User: What surface does this nanobody cover on its target, an endoribonuclease L-PSP/chorismate mutase-like domain-containing protein from Hyphomicrobiales?

Target: MNKFNLPDPVPANGNYTPYHIDGNLIYISGQLPIRDGKLVTTAGDNSFVEIAQLQMEIVTLNILSHVMSAVDGDKNRIKSCVKLTAYLVPPEGFFEHALISNIGSDMINDFLKPPQNHTRTTIGIKSLPLGSLVEADAIFKITE

Starting nanobody: EVQLVESGGGLVQAGGSLRLSCVASGIDANIEYMAWYRQPPGNERDWVATIAISFIRYADSVKGRFTVSRDNAKNTLYLQMNSLEPEDTATYYCWDFLKKIWGQGTLVTVSS

Structure prediction before any mutation:
């Protein structure tokens, strides 16, 4: 079994599409850490990093699931990730954003094994839907 | 419908080792997103370790002494506990992040 069992694509919750193909680029809409219609989180009083790393993994699986859908399951059409953008809701005084987004970058690199890394932005924000601590979007390059 | 059952707890002297098991059973049981927590006597539950698809993370208090692993064929999560200290005395629980369920717990007592 592959290391990654991708989930079914999470449908868009609004008047937009989960992904859009323009030429050889796939734009993936912001993904939340949702599995089976529910926000994935920890039990009890876990720290921000403990929750957010888990959520970043789920978000990244949701991103990869959409990329695979966009290429009709043909993984060989996916050349690379161009950009990963992560949106975090960190506590006051937390400045180690890369600890969270590195989970996503490592997963994408392991999935695609590209010749070079993608570009990335990781920023803190006020809030996310459903009280999520992590959201991310991405751009991938494909064969036409 | 999913149930988690821990086992392997017991009494052990400081410096000793124990291996805990958590068996997941029922429809749609899986162990891809699991954690161990522990509740010391008279205290709240503390996070011990998380195992996910791409990472494993440990609480600072157990790093280097505890190892989490899983056997997907048996739907079983393990916690190998080495170099046990009296402070590790607690009821240990497994937690399923996707189903949001707890096991019943297994008691570990570490004597001086």
């Amino acid at each position: 079994m592959n290391k990654f069992n991708l989930p079914d694509p999470v449908p868009a919750n609004g008047n937009y599409t989960p992904y859009h193909i323009d030429g050889n680029l796939i734009y993936i809409s912001g993904q939340l850490p949702i599995r089976d219609g529910k926000l994935v989180t920890t039990a009890g009083d876990n720290s921000f990093v403990e929750i957010a790393q888990l959520q970043m993994e789920i978000v990244t699986l949701n991103i990869l699931s959409h990329v695979m859908s966009a290429v009709d399951g043909d993984k060989n059409r996916i050349k690379s990730c161009v950009k990963l953008t992560a949106y975090l809701v960190p506590p006051e005084g937390f400045f180690e954003h890369a600890l969270i987004s590195n989970i996503g970058s490592d997963m994408i690199n392991d999935f695609l094994k590209p010749p070079q890394n993608h570009t990335r932005t990781t920023i803190g924000i006020k809030s996310l839907p459903l009280g999520s601590l992590v959201e991310a979007d991405a751009i991938f390059k494909i064969t036409e | 419908e999913v149930q988690l059952v821990e086992s392997g707890g017991g009494l052990v002297q400081a410096g000793g080792s124990l291996r805990l098991s958590c068996v997941a059973s029922g429809i749609d049981a899986n162990i891809e997103y699991m954690a161990w927590y522990r509740q010391p006597p008279g205290n709240e539950r503390d996070w011990v370790a998380t195992i996910a698809i791409s990472f494993i993370r440990y609480a600072d208090s157990v790093k280097g002494r505890f190892t989490v692993s899983r056997d997907n064929a048996k739907n079983t999560l393990y916690l190998q506990m080495n170099s046990l200290e009296p402070e590790d005395t607690a009821t240990y629980y497994c937690w399923d992040f996707l189903k949001k369920i707890w096991g019943q717990g297994t008691l570990v007592t570490v004597s001086s």

Expert: It covers a helical face of the target, where acidic E50 and E57 lie among hydrophobic V49, L54 and I58. It also reaches helical I103 and M107, the loop from R35 to N46, and the N-terminus. Numbering is sequential along each chain, with no antibody scheme. All structures and binding outcomes here come from computation, not measurement.

User: If a mutant with Y33V and A52G were built, would it outbind the starting design?

Expert: Probably not; it is predicted to fall short. In CDR1, Y33 lies against target L54, E57 and I58 and hydrogen-bonds to E57, whereas valine keeps only L54. In CDR2, position 52 grazes target E57 either way. Losing the ring may matter, but this pair cannot separate the two effects. The start remains the parent, the best design so far.

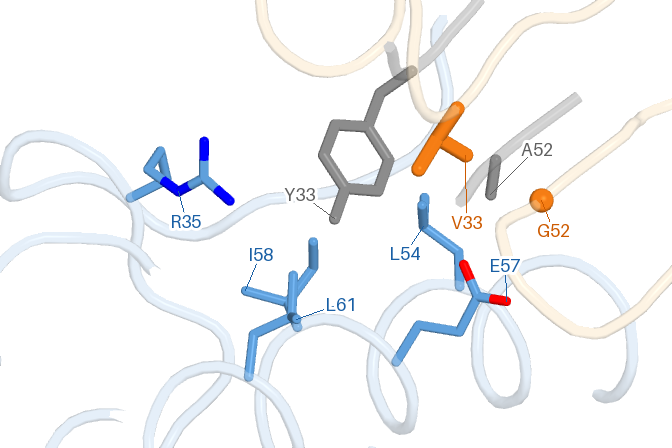
Y33V and A52G, with old side chains in gray, new in orange, and target residues including L54, E57 and I58 in blue. Each close-up shows one of several predicted models, with close polar atoms joined by dashes; some don't hold up in repeat predictions, and the text doesn't count them.

User: Briefly, how does F97Y change binding?

Expert: It boosts predicted binding. In CDR3, phenylalanine rests on target T42 and L54. Tyrosine keeps L54 and gains a hydrogen bond to target E50, plausibly because its hydroxyl suits a hydrophobic patch with an acidic edge. This mutant becomes the parent.

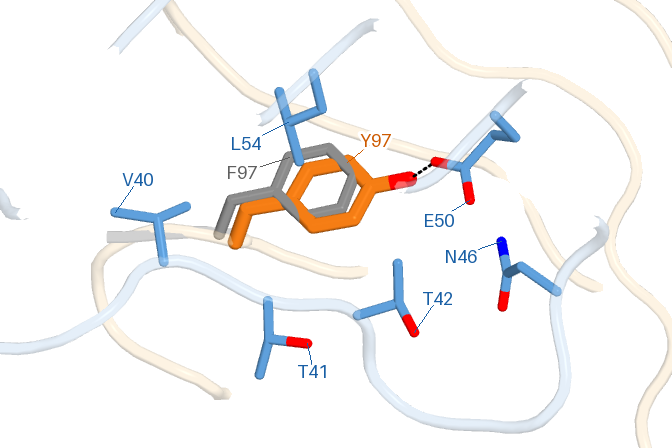
F97Y beside target T42, E50 and L54.

User: Do F55V and Y97Q together damage the interface?

Expert: Yes, predicted binding suffers badly. In the parent, F55 of CDR2 nestles among target Q53, L54, E57 and I103, while Y97 meets target E50 and L54. Both rings are removed, and the mutant cannot be placed reliably, so neither mutation can be singled out.

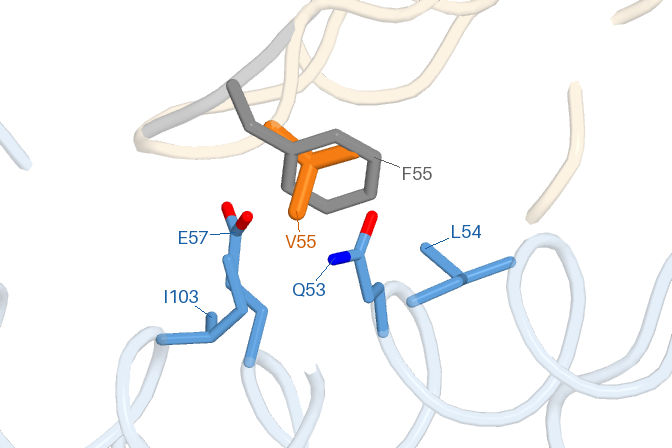
F55V among target Q53, L54, E57 and I103.

User: What do E32L and Y97K do to the interaction?

Expert: They loosen it greatly in the prediction, leaving no dependable binding arrangement. E32 in CDR1 only brushes target N5 and R35 in the parent, and lysine replaces the ring beside target L54 with a flexible, charged chain. Either mutation could contribute.

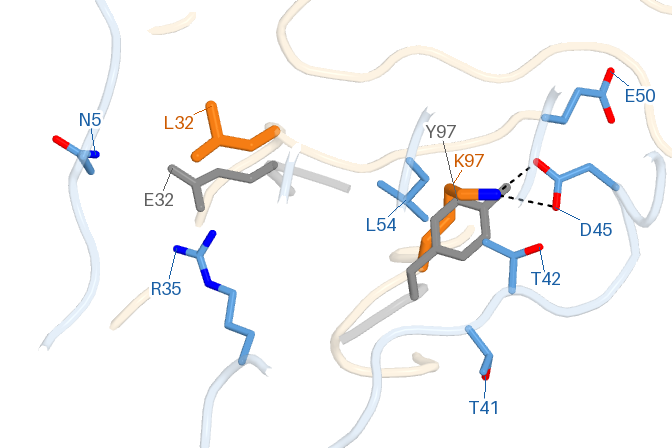
E32L and Y97K with target N5, R35, E50 and L54.

User: Is S54G predicted to strengthen or weaken binding?

Expert: It is predicted to weaken it sharply. This CDR2 serine hydrogen-bonds to target E57 through both backbone and side chain, and touches target M107. Glycine retains only the backbone bond. The hydroxyl appears important for holding the carboxylate, and glycine may also make the loop too flexible.

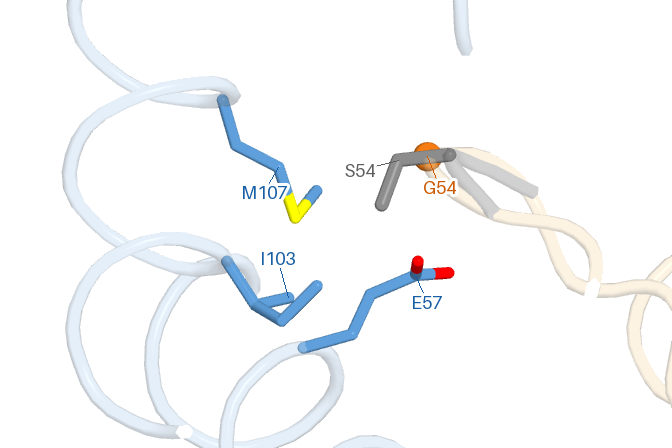
S54G near target E57, I103 and M107.

User: Would an I53S mutant beat the parent?

Expert: Probably not; its computed binding is weaker. Serine preserves this CDR2 position's contact with target F4 and its backbone bond to target E57, and even adds a hydrogen bond to E57. The contacts don't explain the decline, though lost hydrophobic bulk might.

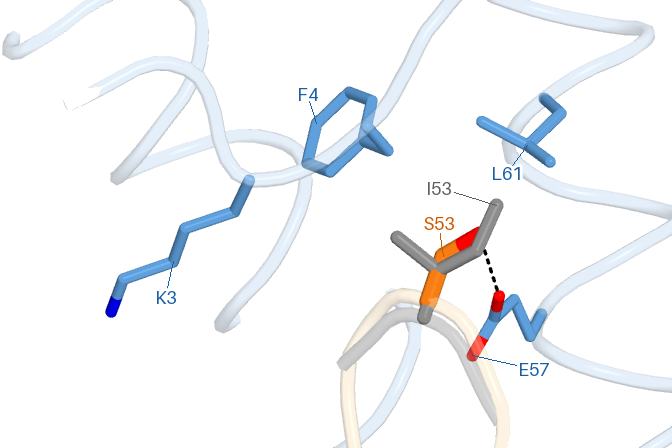
I53S with target F4, E57 and L61.

User: How does Y33F affect binding?

Expert: It leaves predicted binding as is. Phenylalanine keeps tyrosine's packing against target L54, E57 and I58 and adds L61. In this parent, binder Y33 already lacks its starting hydrogen bond, which may be why the hydroxyl is dispensable. The mutation is not carried forward.

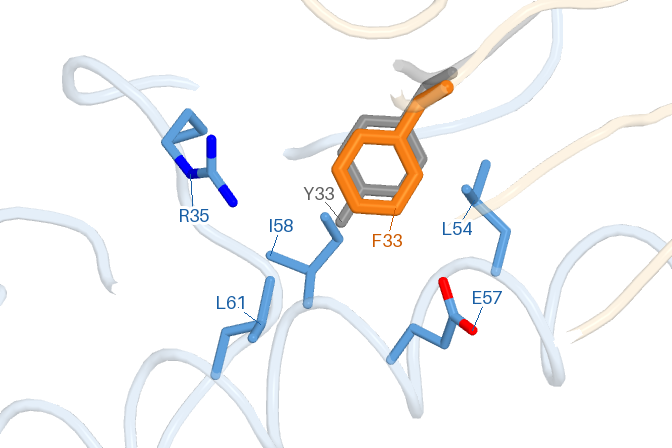
Y33F beside target L54, E57, I58 and L61.

User: Can you tell me whether F55N harms the interface?

Expert: Yes, binding is expected to suffer severely. A small polar amide replaces the ring lying on target Q53, L54, E57 and I103, and no trustworthy complex emerges. Asparagine is probably a poor cover for that largely nonpolar patch.

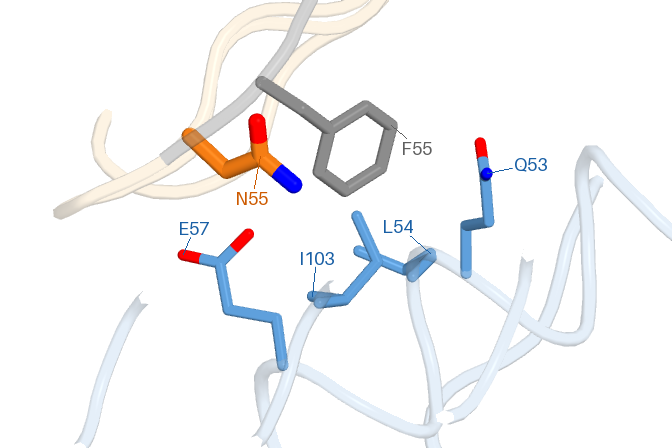
F55N with target Q53, L54, E57 and I103.

User: Say what F55A does to the interaction.

Expert: It greatly loosens the modelled interaction. Alanine gives up the ring's packing and merely skims target E57. Binder R57 picks up a contact with target Q53, evidently too little to compensate. Being nonpolar seems insufficient here without the size to reach target L54 and I103.

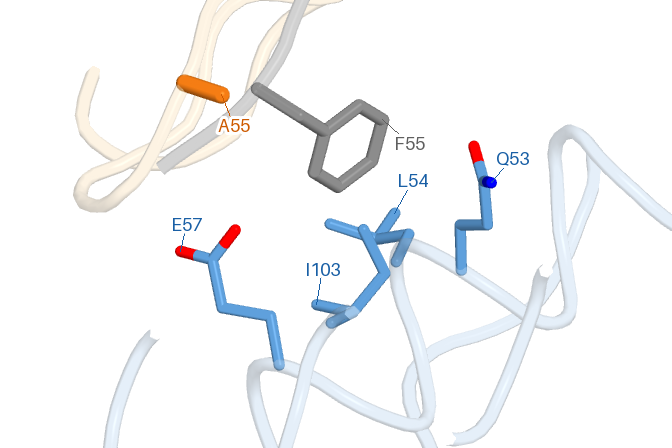
F55A facing target Q53, L54, E57 and I103.

User: Should Y97R strengthen or weaken binding?

Expert: It is predicted to weaken it drastically. Tyrosine's partners are target E50 and L54, and although arginine could in principle pair with that glutamate, the mutant has no reliable placement. A nearby opposite charge does not guarantee a salt bridge.

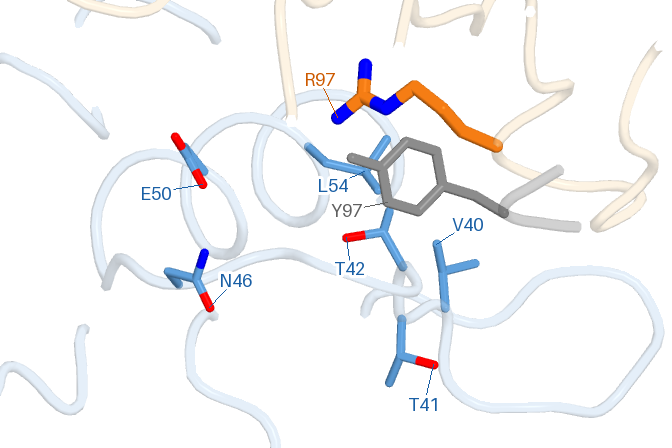
Y97R near target T42, N46, E50 and L54.

User: Assuming Y97S were built, would it bind better than the parent?

Expert: Probably not; they come out even in the prediction. Serine loses the bond to target E50 and only grazes V40, T41 and L54. Meanwhile, binder Y37 and K100 gain hydrogen bonds to the target backbone at A43 and L39, respectively, which may compensate. A ring is apparently optional here, but the parent keeps Y97.

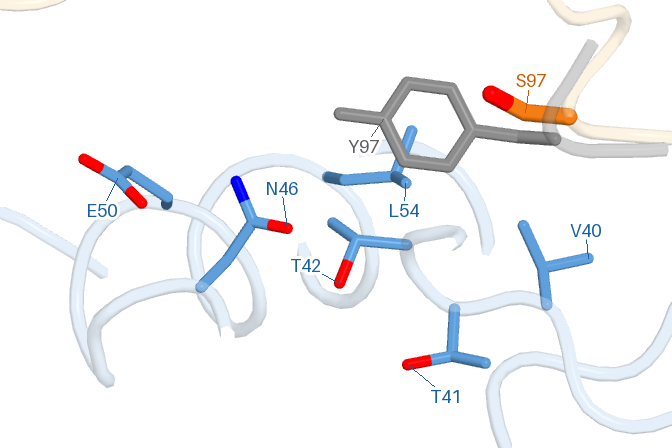
Y97S with target V40, T41, E50 and L54.

User: How does A52N change binding?

Expert: It erodes predicted binding heavily. Alanine makes only glancing contact with target L54 and E57, and with asparagine the nanobody finds no convincing position. Perhaps there is too little room for a larger, polar side chain.

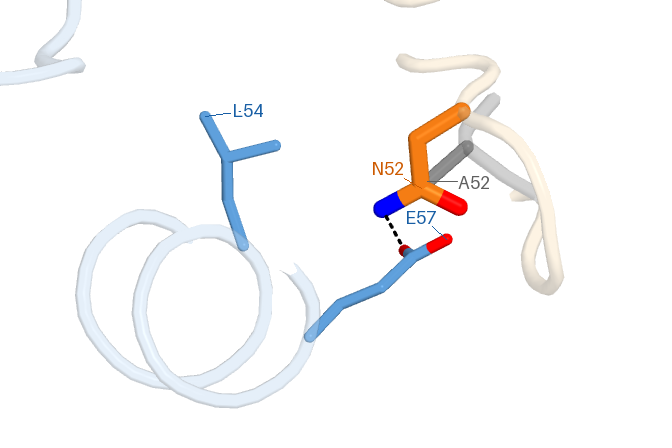
A52N beside target L54 and E57.

User: Does combining F55W with Y97R damage the interface?

Expert: Yes, computed binding suffers greatly. The mutations replace both rings that meet target L54, and the resulting complex is too uncertain to interpret. Y97R alone already does comparable harm, so this says little about tryptophan at binder position 55.

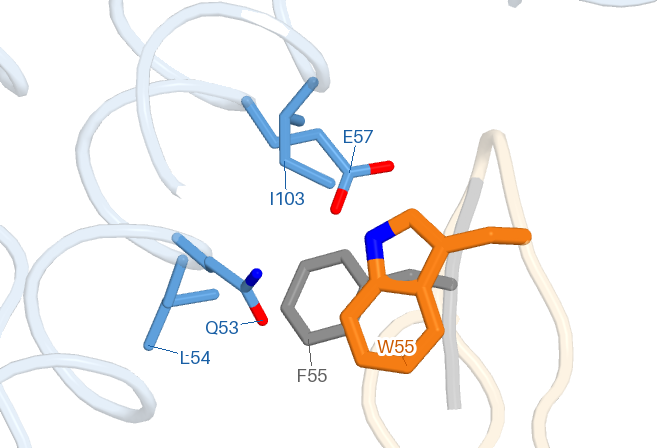
F55W among target Q53, L54, E57 and I103.

User: What does Y33H do to the interaction?

Expert: It tightens the predicted interaction. Where tyrosine lies on target L54, E57 and I58, histidine keeps I58 and hydrogen-bonds to E57. The smaller ring may place a donor well for that carboxylate. Binder E32 also gains packing and a hydrogen bond with target N5, and binder Y37 bonds to the backbone of target A43. The parent now carries Y33H and F97Y.

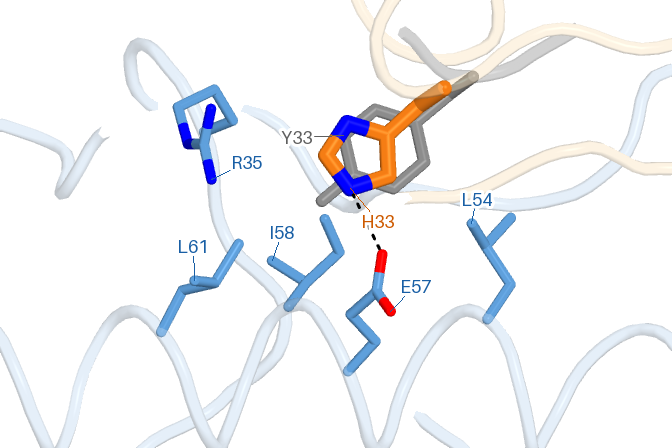
Y33H with target L54, E57 and I58.

User: Is A52G on its own expected to strengthen or weaken binding?

Expert: It is expected to weaken it. Both residues scarcely reach target E57, but binder S54 loses its contact with target M107, as it does when A52G accompanies Y33V. Alanine's methyl may help hold CDR2 in shape, in a space too tight for asparagine.

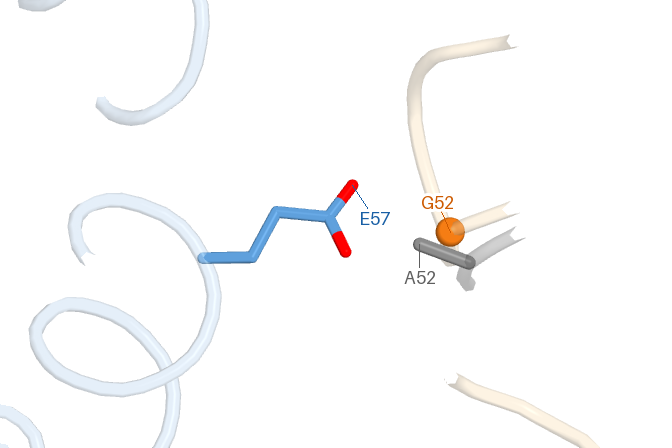
A52G near target E57.

User: Would a Y97E mutant outdo the parent?

Expert: Probably not; it falls short in the prediction. In this parent, Y97 leans on target T42 and L54, without the earlier bond to E50. Glutamate keeps only L54, and binder R57 loses a hydrogen bond to target Q53. Given the arginine result too, either charge seems unwelcome at this partly hydrophobic spot.

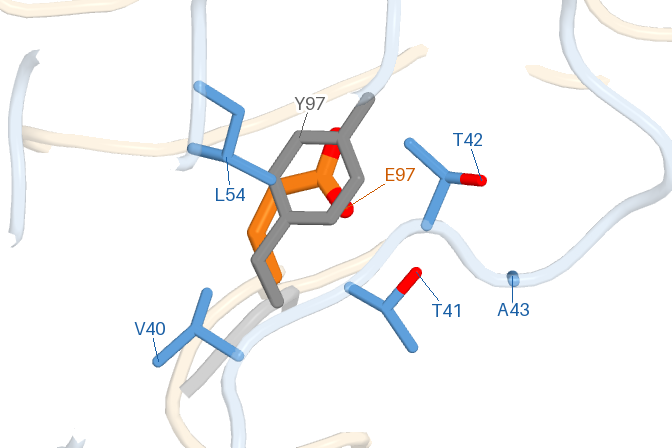
Y97E beside target V40, T42 and L54.

User: Explain how E32D and K100T together change binding.

Expert: They boost modelled binding. Aspartate keeps the hydrogen bond to target N5 but not glutamate's packing there. In CDR3, threonine drops lysine's bond to the backbone of target L39 and makes no lasting contact. Binder R57 also loses its bond to target Q53. These losses don't explain the gain, and neither mutation can take the credit alone. Both pass into the parent.

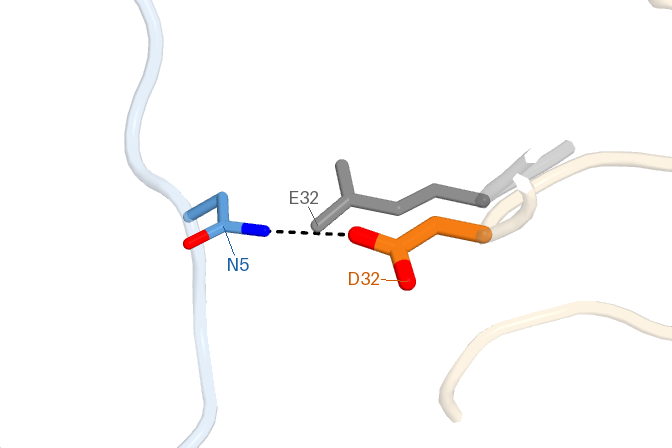
E32D next to target N5.

User: Does S54D hurt the interface?

Expert: Yes, predicted binding suffers severely, with no reliable arrangement for the mutant. Serine's hydroxyl bonds to target E57, whereas aspartate would bring a negative charge to that carboxylate. Together with the glycine result, this suggests a need for a small, neutral hydrogen-bond donor.

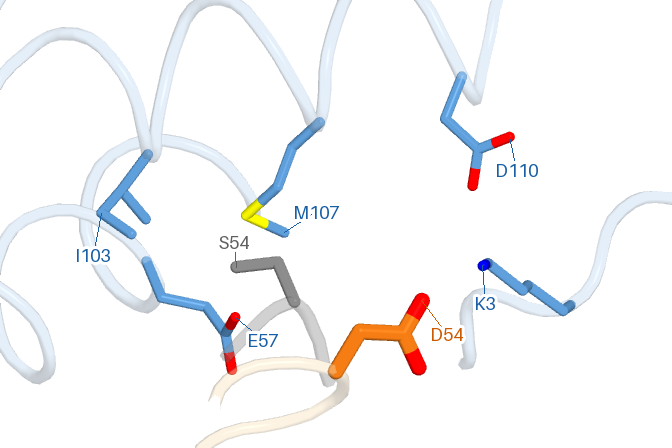
S54D, laid onto the parent's pose, with target K3, E57, M107 and D110.

User: Which design is best overall, and what does this target want from a binder?

Expert: The best carries E32D, Y33H, F97Y and K100T. It is predicted to bind far better than the start, with a confidently modelled interface.

Its sequence: EVQLVESGGGLVQAGGSLRLSCVASGIDANIDHMAWYRQPPGNERDWVATIAISFIRYADSVKGRFTVSRDNAKNTLYLQMNSLEPEDTATYYCWDYLKTIWGQGTLVTVSS

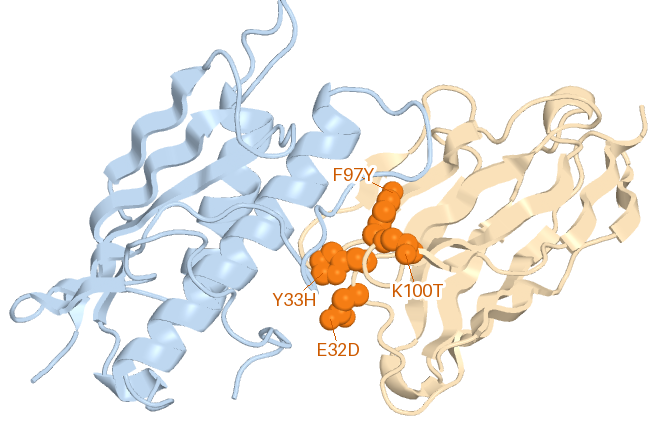
The whole final complex, with the target in pale blue, the binder in pale orange, and side chains that differ from the start as orange spheres.

The predictions favor surrounding target E57 with hydrogen-bond donors, here the binder's H33, the S54 hydroxyl, and the backbone of I53 and S54. Beside these they favor hydrophobic bulk, with binder F55 over target L54 and I103, and binder I53 against target F4 and L61. Alanine suits binder position 52. At position 97, uncharged tyrosine or serine fares best, while D32, bonded to target N5, is supported only in combination with T100.

The binder's Y37, W95 and W102 gather around target A43, its L98 meets target R35 and V40, and its W47 and R57 reach target E50 and V49, though no mutant tests these positions. The predictions argue against shrinking binder F55, putting serine at 53, glycine or aspartate at 54, glycine or asparagine at 52, or a charge at 97.